Side-chain swaps in a minibinder against a TfoX N-terminal domain-containing protein

The target was a bacterial TfoX N-terminal domain-containing protein.

Target sequence: MTPEERFATIIEALLSHPDVTPPEDGPQSKKRFGSSGLRIQNKIFAMLVKGKLVVKLPRPRVDALITSGEGERFDPGHGRPMKEWVAVEPTSEEGWLDLSREAMEFVASQHSRGSHVSE

Starting binder, the first template: MSENQRRELERLEREAAAFIRFADRYIARARRRNGPGPSGEEQEAIEQTYIYYAARIAEDEAD

Predicted structure:
Amino acid sequence: MTPEERFATIIEALLSHPDVTPPEDGPQSKKRFGSSGLRIQNKIFAMLVKGKLVVKLPRPRVDALITSGEGERFDPGHGRPMKEWVAVEPTSEEGWLDLSREAMEFVASQHSRGSHVSE
Amino acid sequence: MSENQRRELERLEREAAAFIRFADRYIARARRRNGPGPSGEEQEAIEQTYIYYAARIAEDEAD
Repeated sequence: MTPEERFATIIEALLSHPDVTPPEDGPQSKKRFGSSGLRIQNKIFAMLVKGKLVVKLPRPRVDALITSGEGERFDPGHGRPMKEWVAVEPTSEEGWLDLSREAMEFVASQHSRGSHVSE
Repeated sequence: MSENQRRELERLEREAAAFIRFADRYIARARRRNGPGPSGEEQEAIEQTYIYYAARIAEDEAD
């Protein structure tokens, strides 16, 4: 199964959640934050980048994945790996679906706890 | 890749680089004189913008 097919399966599984929105079809379907990333409450929590799953997780969880050799900190292009974003190979023992669920819950919890600043 | 697609990718890369420079200056200014740095909301918006550009660029490069 290609990384693209695996990510598509994850999209289908998570769309059952009422606050999850799918990636937009194609890179230019809309002019807002909605390119290839899965969103919960309009925040990207998971995306596919160069064949790797990129998810937002709490820093201790990211650190654990790195220490176990299952992931690496994600660098969005500024040369400084981000502390709460991890890129995970498709062959990792950590399942991509489980990681994506963790990321979905983490980002949703951040929005709930800090929501007053976005109002 | 078509010439239009290449131009679009180059534009996205320039925009991403410009945003990174802007965010670096913004963060540095917010921390001057023992300032607290960006607010939690500002930090999240900066982060989401980094992630957005990374996703857009990866999608365009996937040809």

All structures here were predicted, and every statement about binding was computed from them rather than measured.

1. The A16R mutant was predicted to bind more tightly than the starting binder and became the template. In helix 1, A16 had made no consistent contact, whereas the much longer arginine hydrogen-bonded to the backbone of target P76. That extra reach probably explained the gain, although binder A55 also settled against target S36.

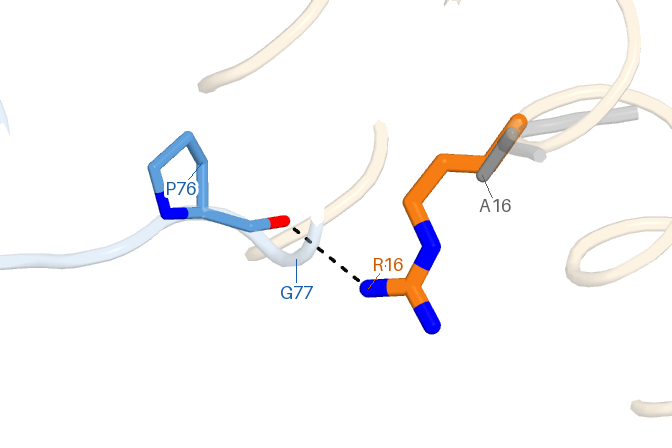
A16R near target P76 and G77, with the old side chain in gray, the new one in orange and target residues in blue. The close-ups each come from a single predicted structure, whose polar contacts are dashed; the text follows the consensus of the predictions, so the two can differ.

2. E47D, Y50E and E59A, all in helix 2, together weakened predicted binding and were dropped. Binder E47 had formed a salt bridge with target K56, hydrogen-bonded to W85 and rested against M82 and W85; the shorter aspartate kept only M82. Glutamate at position 50 gave up the tyrosine's contact with target P76 but added a hydrogen bond to H78 and a salt bridge to R80. Alanine at 59 lost target K31 and kept S35. The new polar bonds apparently did not offset the losses, but no single swap could be blamed.

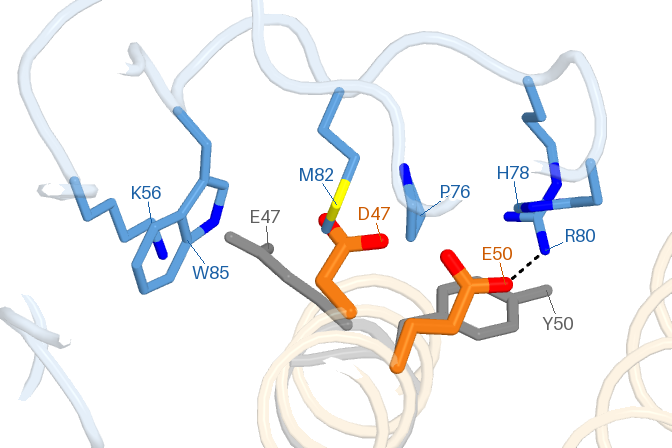
Y50E and E47D with target K56, P76, H78, R80, M82 and W85.

3. With D24P, the binder was predicted to bind more weakly, so the template stood. The salt bridge from binder D24 to target R80 disappeared, and proline offered no lasting contact in return. Lacking a backbone amide hydrogen, proline may also have disturbed helix 1.

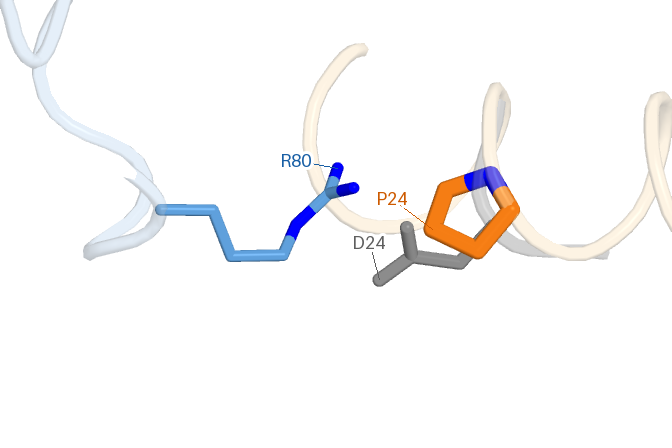
D24P beside target R80.

4. The mutant combining I20N, I51V and A54M was predicted to bind far more weakly and was discarded. In helix 1, asparagine only grazed target H78, against which I20 had rested. In helix 2, valine at 51 kept target I44, M47 and W85 but exchanged F74 for M82, while methionine at 54 met F74 and P76 as alanine had. Binder E44 gained a hydrogen bond to target H111. A poorer nonpolar fit was a plausible cause, though the swaps were not separated.

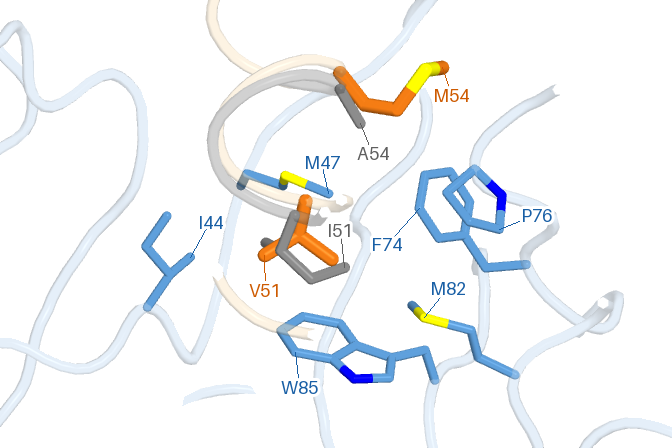
I51V and A54M among target I44, M47, F74, P76, M82 and W85.

5. E59A alone tightened predicted binding and was carried forward. Binder E59 had lain against target K31 and S35, while alanine had no regular partner, so the contacts did not explain the gain. Alanine's preference for helices may have helped. The same swap had been part of mutant 2, showing how a losing combination can hide a useful change.

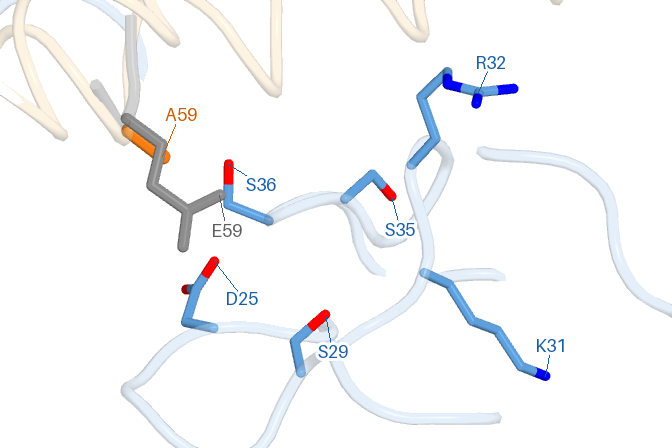
E59A near target D25, S29, K31, R32, S35 and S36.

6. E47F gave a mutant predicted to bind far more weakly, and glutamate stayed. Phenylalanine still touched target M82 but lost the salt bridge to K56 and all contact with W85. Binder E44 paired with target K56 instead, evidently without making up the difference. The site seemed to need the charge and hydrogen bonding of a carboxylate, which a phenyl ring cannot supply.

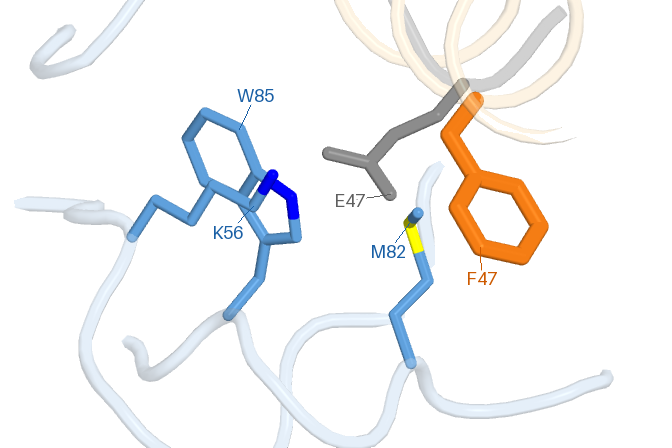
E47F with target K56, M82 and W85.

7. Swapping in Y52T and A54I made predicted binding much weaker, and neither was kept. Tyrosine and threonine at 52 both merely brushed target R39 and I44. Isoleucine at 54 added target M47 and V49 to alanine's partners, F74 and P76. Nearby, binder Y50 lost target P76, and binder A55 gained a backbone hydrogen bond with target S36. The branched isoleucine may have shifted helix 2; whatever the cause, additional contacts did not mean a better fit.

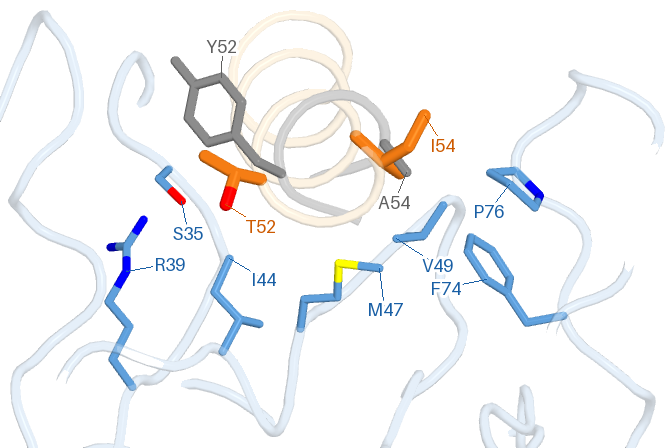
A54I and Y52T with target R39, I44, M47, V49, F74 and P76.

8. The mutant carrying D60V and D63S was predicted to bind more tightly and became the template. Neither position, in helix 2 and the terminal loop respectively, held a persistent target contact before or after, leaving the gain without a direct structural explanation. Removing negative charge near a helix's C-terminal end can stabilize it, which may have applied here.

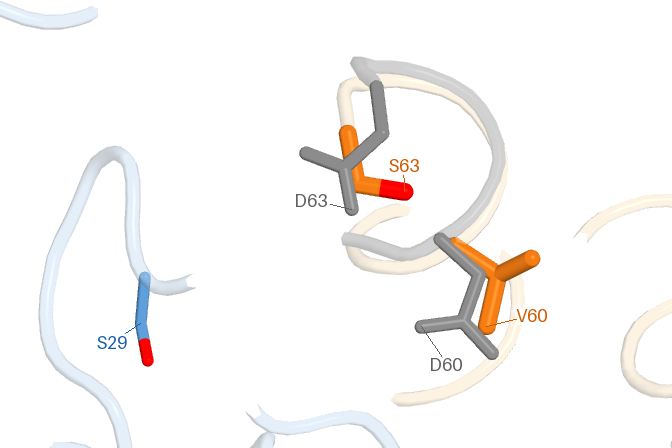
D63S and D60V near target S29.

9. A54V was predicted to bind far more weakly, so alanine remained. Binder A54 had nestled against target F74 and P76, but with valine the binder could not be placed reliably on the target. Together with the methionine and isoleucine mutants, this lone swap suggested that position 54 had room for little more than a methyl group.

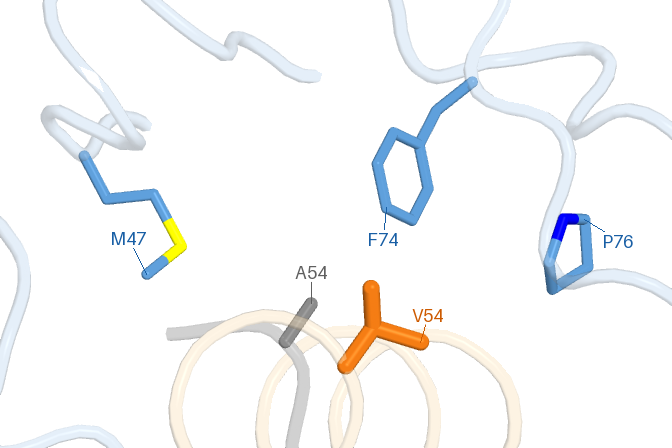
A54V beside target M47, F74 and P76.

10. A55K caused a large drop in predicted binding and was set aside. Binder A55, also in helix 2, had sat against target S36 and M47, and the lysine mutant yielded no dependable model of the complex. A long, charged side chain probably could not fit where the helix approached the target so closely.

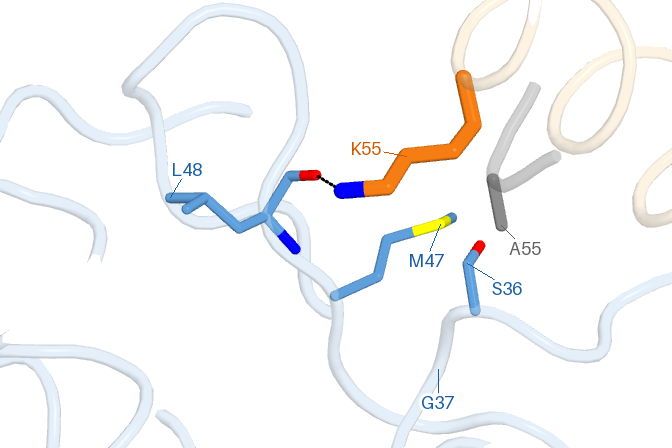
A55K with target S36, G37, M47 and L48.

11. With N4P, E41L and R56Y, the binder was predicted to bind more tightly, and all three swaps entered the template. In helix 2, R56 had hydrogen-bonded to the backbone of target R32 and touched S35. Tyrosine instead hydrogen-bonded to target D25 and lay along D25, G34 and S35. Binder P4, early in helix 1, skimmed target F33 where asparagine had no stable contact, and position 41 stayed unengaged. Binder A54 also gained target M47. The tyrosine's contacts were the most conspicuous change, but that did not establish it as the cause.

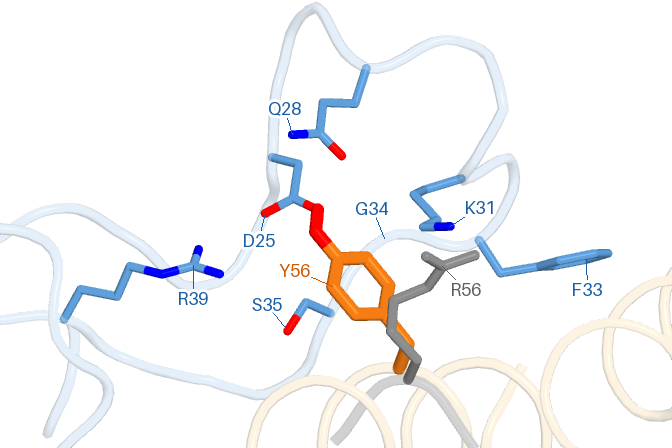
R56Y near target D25, K31, F33, G34 and S35.

12. E44K, Y50T and A55W produced a mutant predicted to bind far more weakly, which was rejected. Its placement on the target was too uncertain to read new contacts. In the template, binder E44 had lightly touched target K43 and H111, and binder Y50 had leaned on target P76 and H78. Binder A55 had met target M47 while its backbone hydrogen-bonded to S36. Crowding by tryptophan would fit the A55K result, though the other swaps could have contributed.

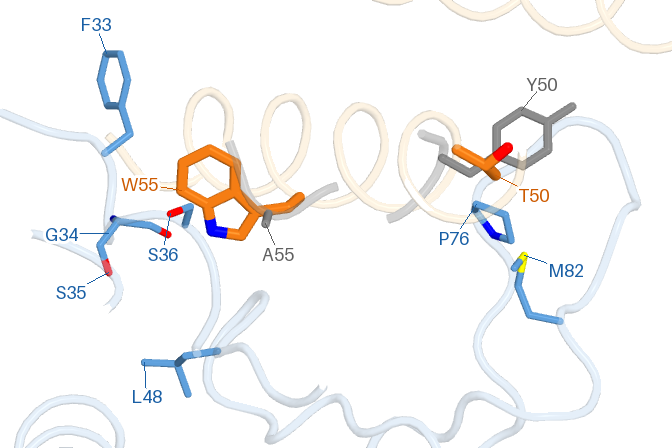
A55W and Y50T with target F33, G34, S35, S36, L48, P76 and M82.

13. Predicted binding weakened with Q5W, and the template was unchanged. Binder Q5 in helix 1 had rested on target F33, whereas tryptophan found no settled partner, and binder A54 lost target M47. Aromatic rings can stack, but this larger side chain apparently lacked the geometry to do so.

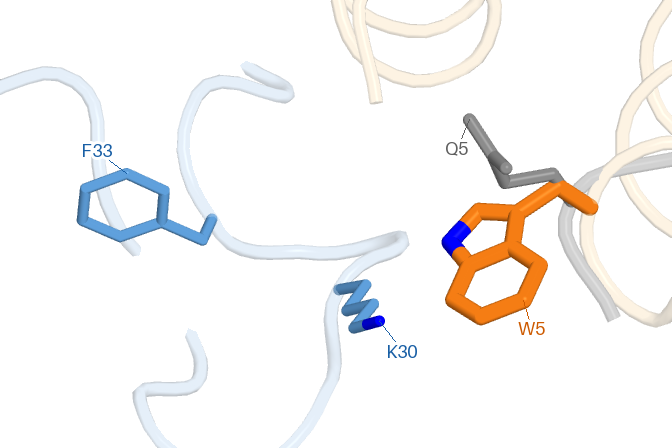
Q5W near target K30 and F33.

14. The helix 1 pair P4E and E15M was predicted to bind more weakly and was not retained. Glutamate at 4 made fuller contact with target F33 than proline had, while position 15 remained unengaged. Binder R16 gained target G77, but binder Q48 no longer nestled against target I44. That loss, or removing a proline suited to the start of a helix, may have mattered; neither swap was tested alone.

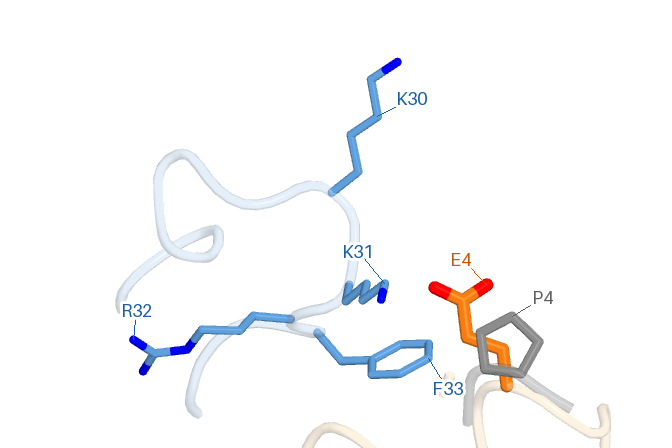
P4E beside target K30, K31, R32 and F33.

15. The E47M mutant was predicted to bind more weakly, so glutamate again stayed. Methionine kept only target M82, giving up K56 and W85. Binder E44 took over the salt bridge to target K56, while binder Q48 lost its hold on target I44, including a backbone hydrogen bond. Aspartate, phenylalanine and methionine had all forfeited the same partners, suggesting that both glutamate's length and its charge mattered.

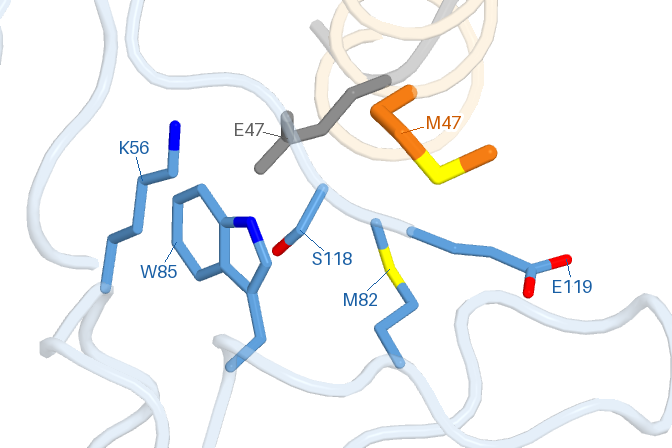
E47M with target K56, M82 and W85.

16. Y50H with Y56R left predicted binding about the same, and the template was kept. Histidine at 50 preserved the contacts with target P76 and H78, suggesting that another ring could serve there. Arginine at 56 lost target D25 and G34, kept S35 and came close to the similarly charged K31, while binder A54 lost target M47. Unless histidine had compensated, binder Y56 mattered less than its contacts implied.

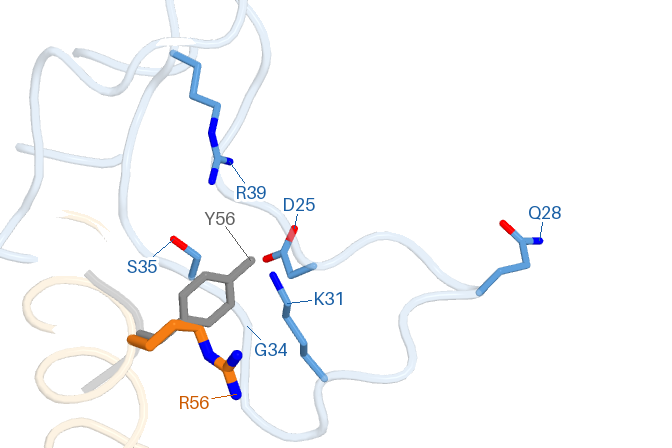
Y56R near target D25, K31, G34 and S35.

17. Y52Q was predicted to bind about as tightly as the template and was not adopted. Glutamine sat against target I44, where tyrosine had only skirted R39 and I44. Meanwhile, binder Y56 lost target G34, and binder E47 came near the negatively charged target E84. These changes may have balanced out, or each may have mattered little.

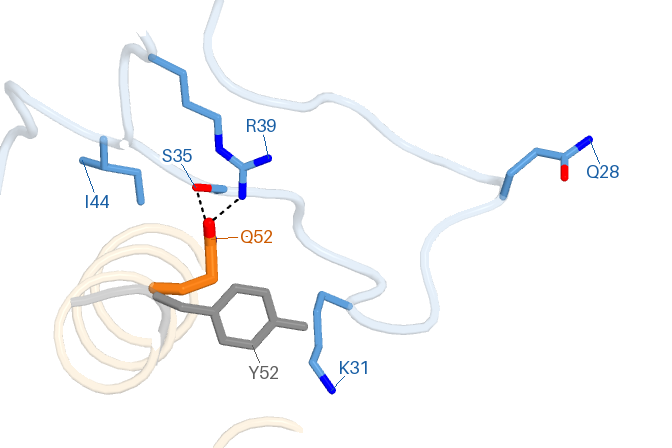
Y52Q with target Q28, K31, S35, R39 and I44.

18. L41E made no appreciable difference to predicted binding, so leucine remained. Neither side chain engaged the target consistently. Because this swap restored the original residue, it suggested that E41L had contributed little to mutant 11.

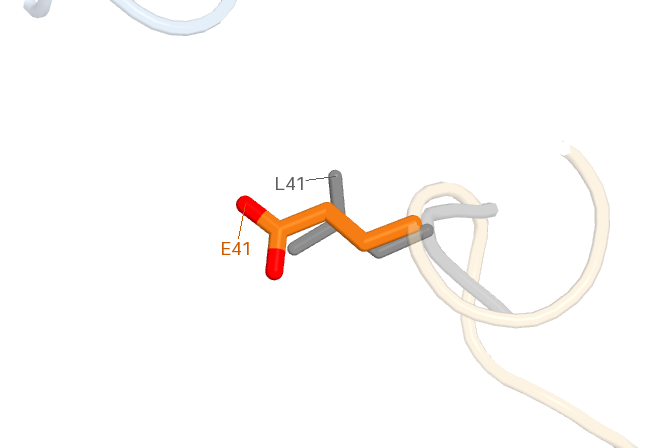
L41E, with no target residue close enough to be drawn.

The best design overall was mutant 11, which carried N4P, A16R, E41L, R56Y, E59A, D60V and D63S. Its interface was modelled with confidence, and it was predicted to bind far more tightly than the starting binder.

Final sequence: MSEPQRRELERLERERAAFIRFADRYIARARRRNGPGPSGLEQEAIEQTYIYYAAYIAAVEAS

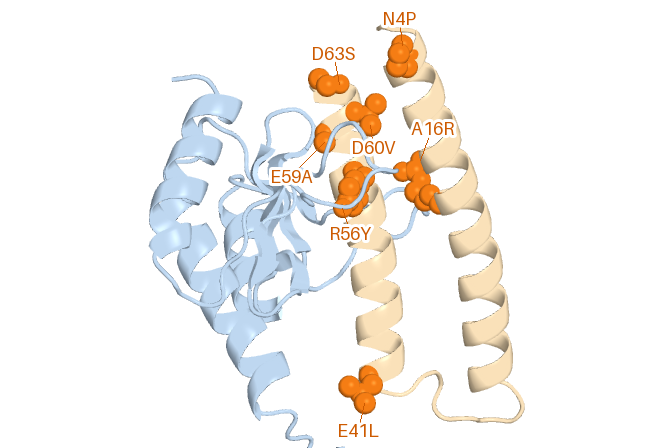
The final complex, with the target in pale blue, the binder in pale orange and side chains that differ from the start as orange spheres.

For this target, the predictions favored a closely fitting helix 2. Binder I51 supplied a nonpolar side chain to the patch of target I44, M47, F74, M82 and W85. Beside it, position 47 preferred glutamate, which reached target K56 and W85, while binder Q48 hydrogen-bonded to the backbone of target I44. A ring at binder position 50 suited target P76 and H78, and positions 54 and 55 fared best as alanine.

On helix 1, the favored residues were arginine at 16 for the backbone of target P76, aspartate at 24 for target R80 and glutamine at 5 for target F33, with binder I20 resting on target H78. The predictions also preferred a less acidic binder C-terminus and tolerated the single swaps at 41 and 52. They argued against added bulk at 54 or 55, nonpolar replacements at 47, proline at 24 and tryptophan at 5.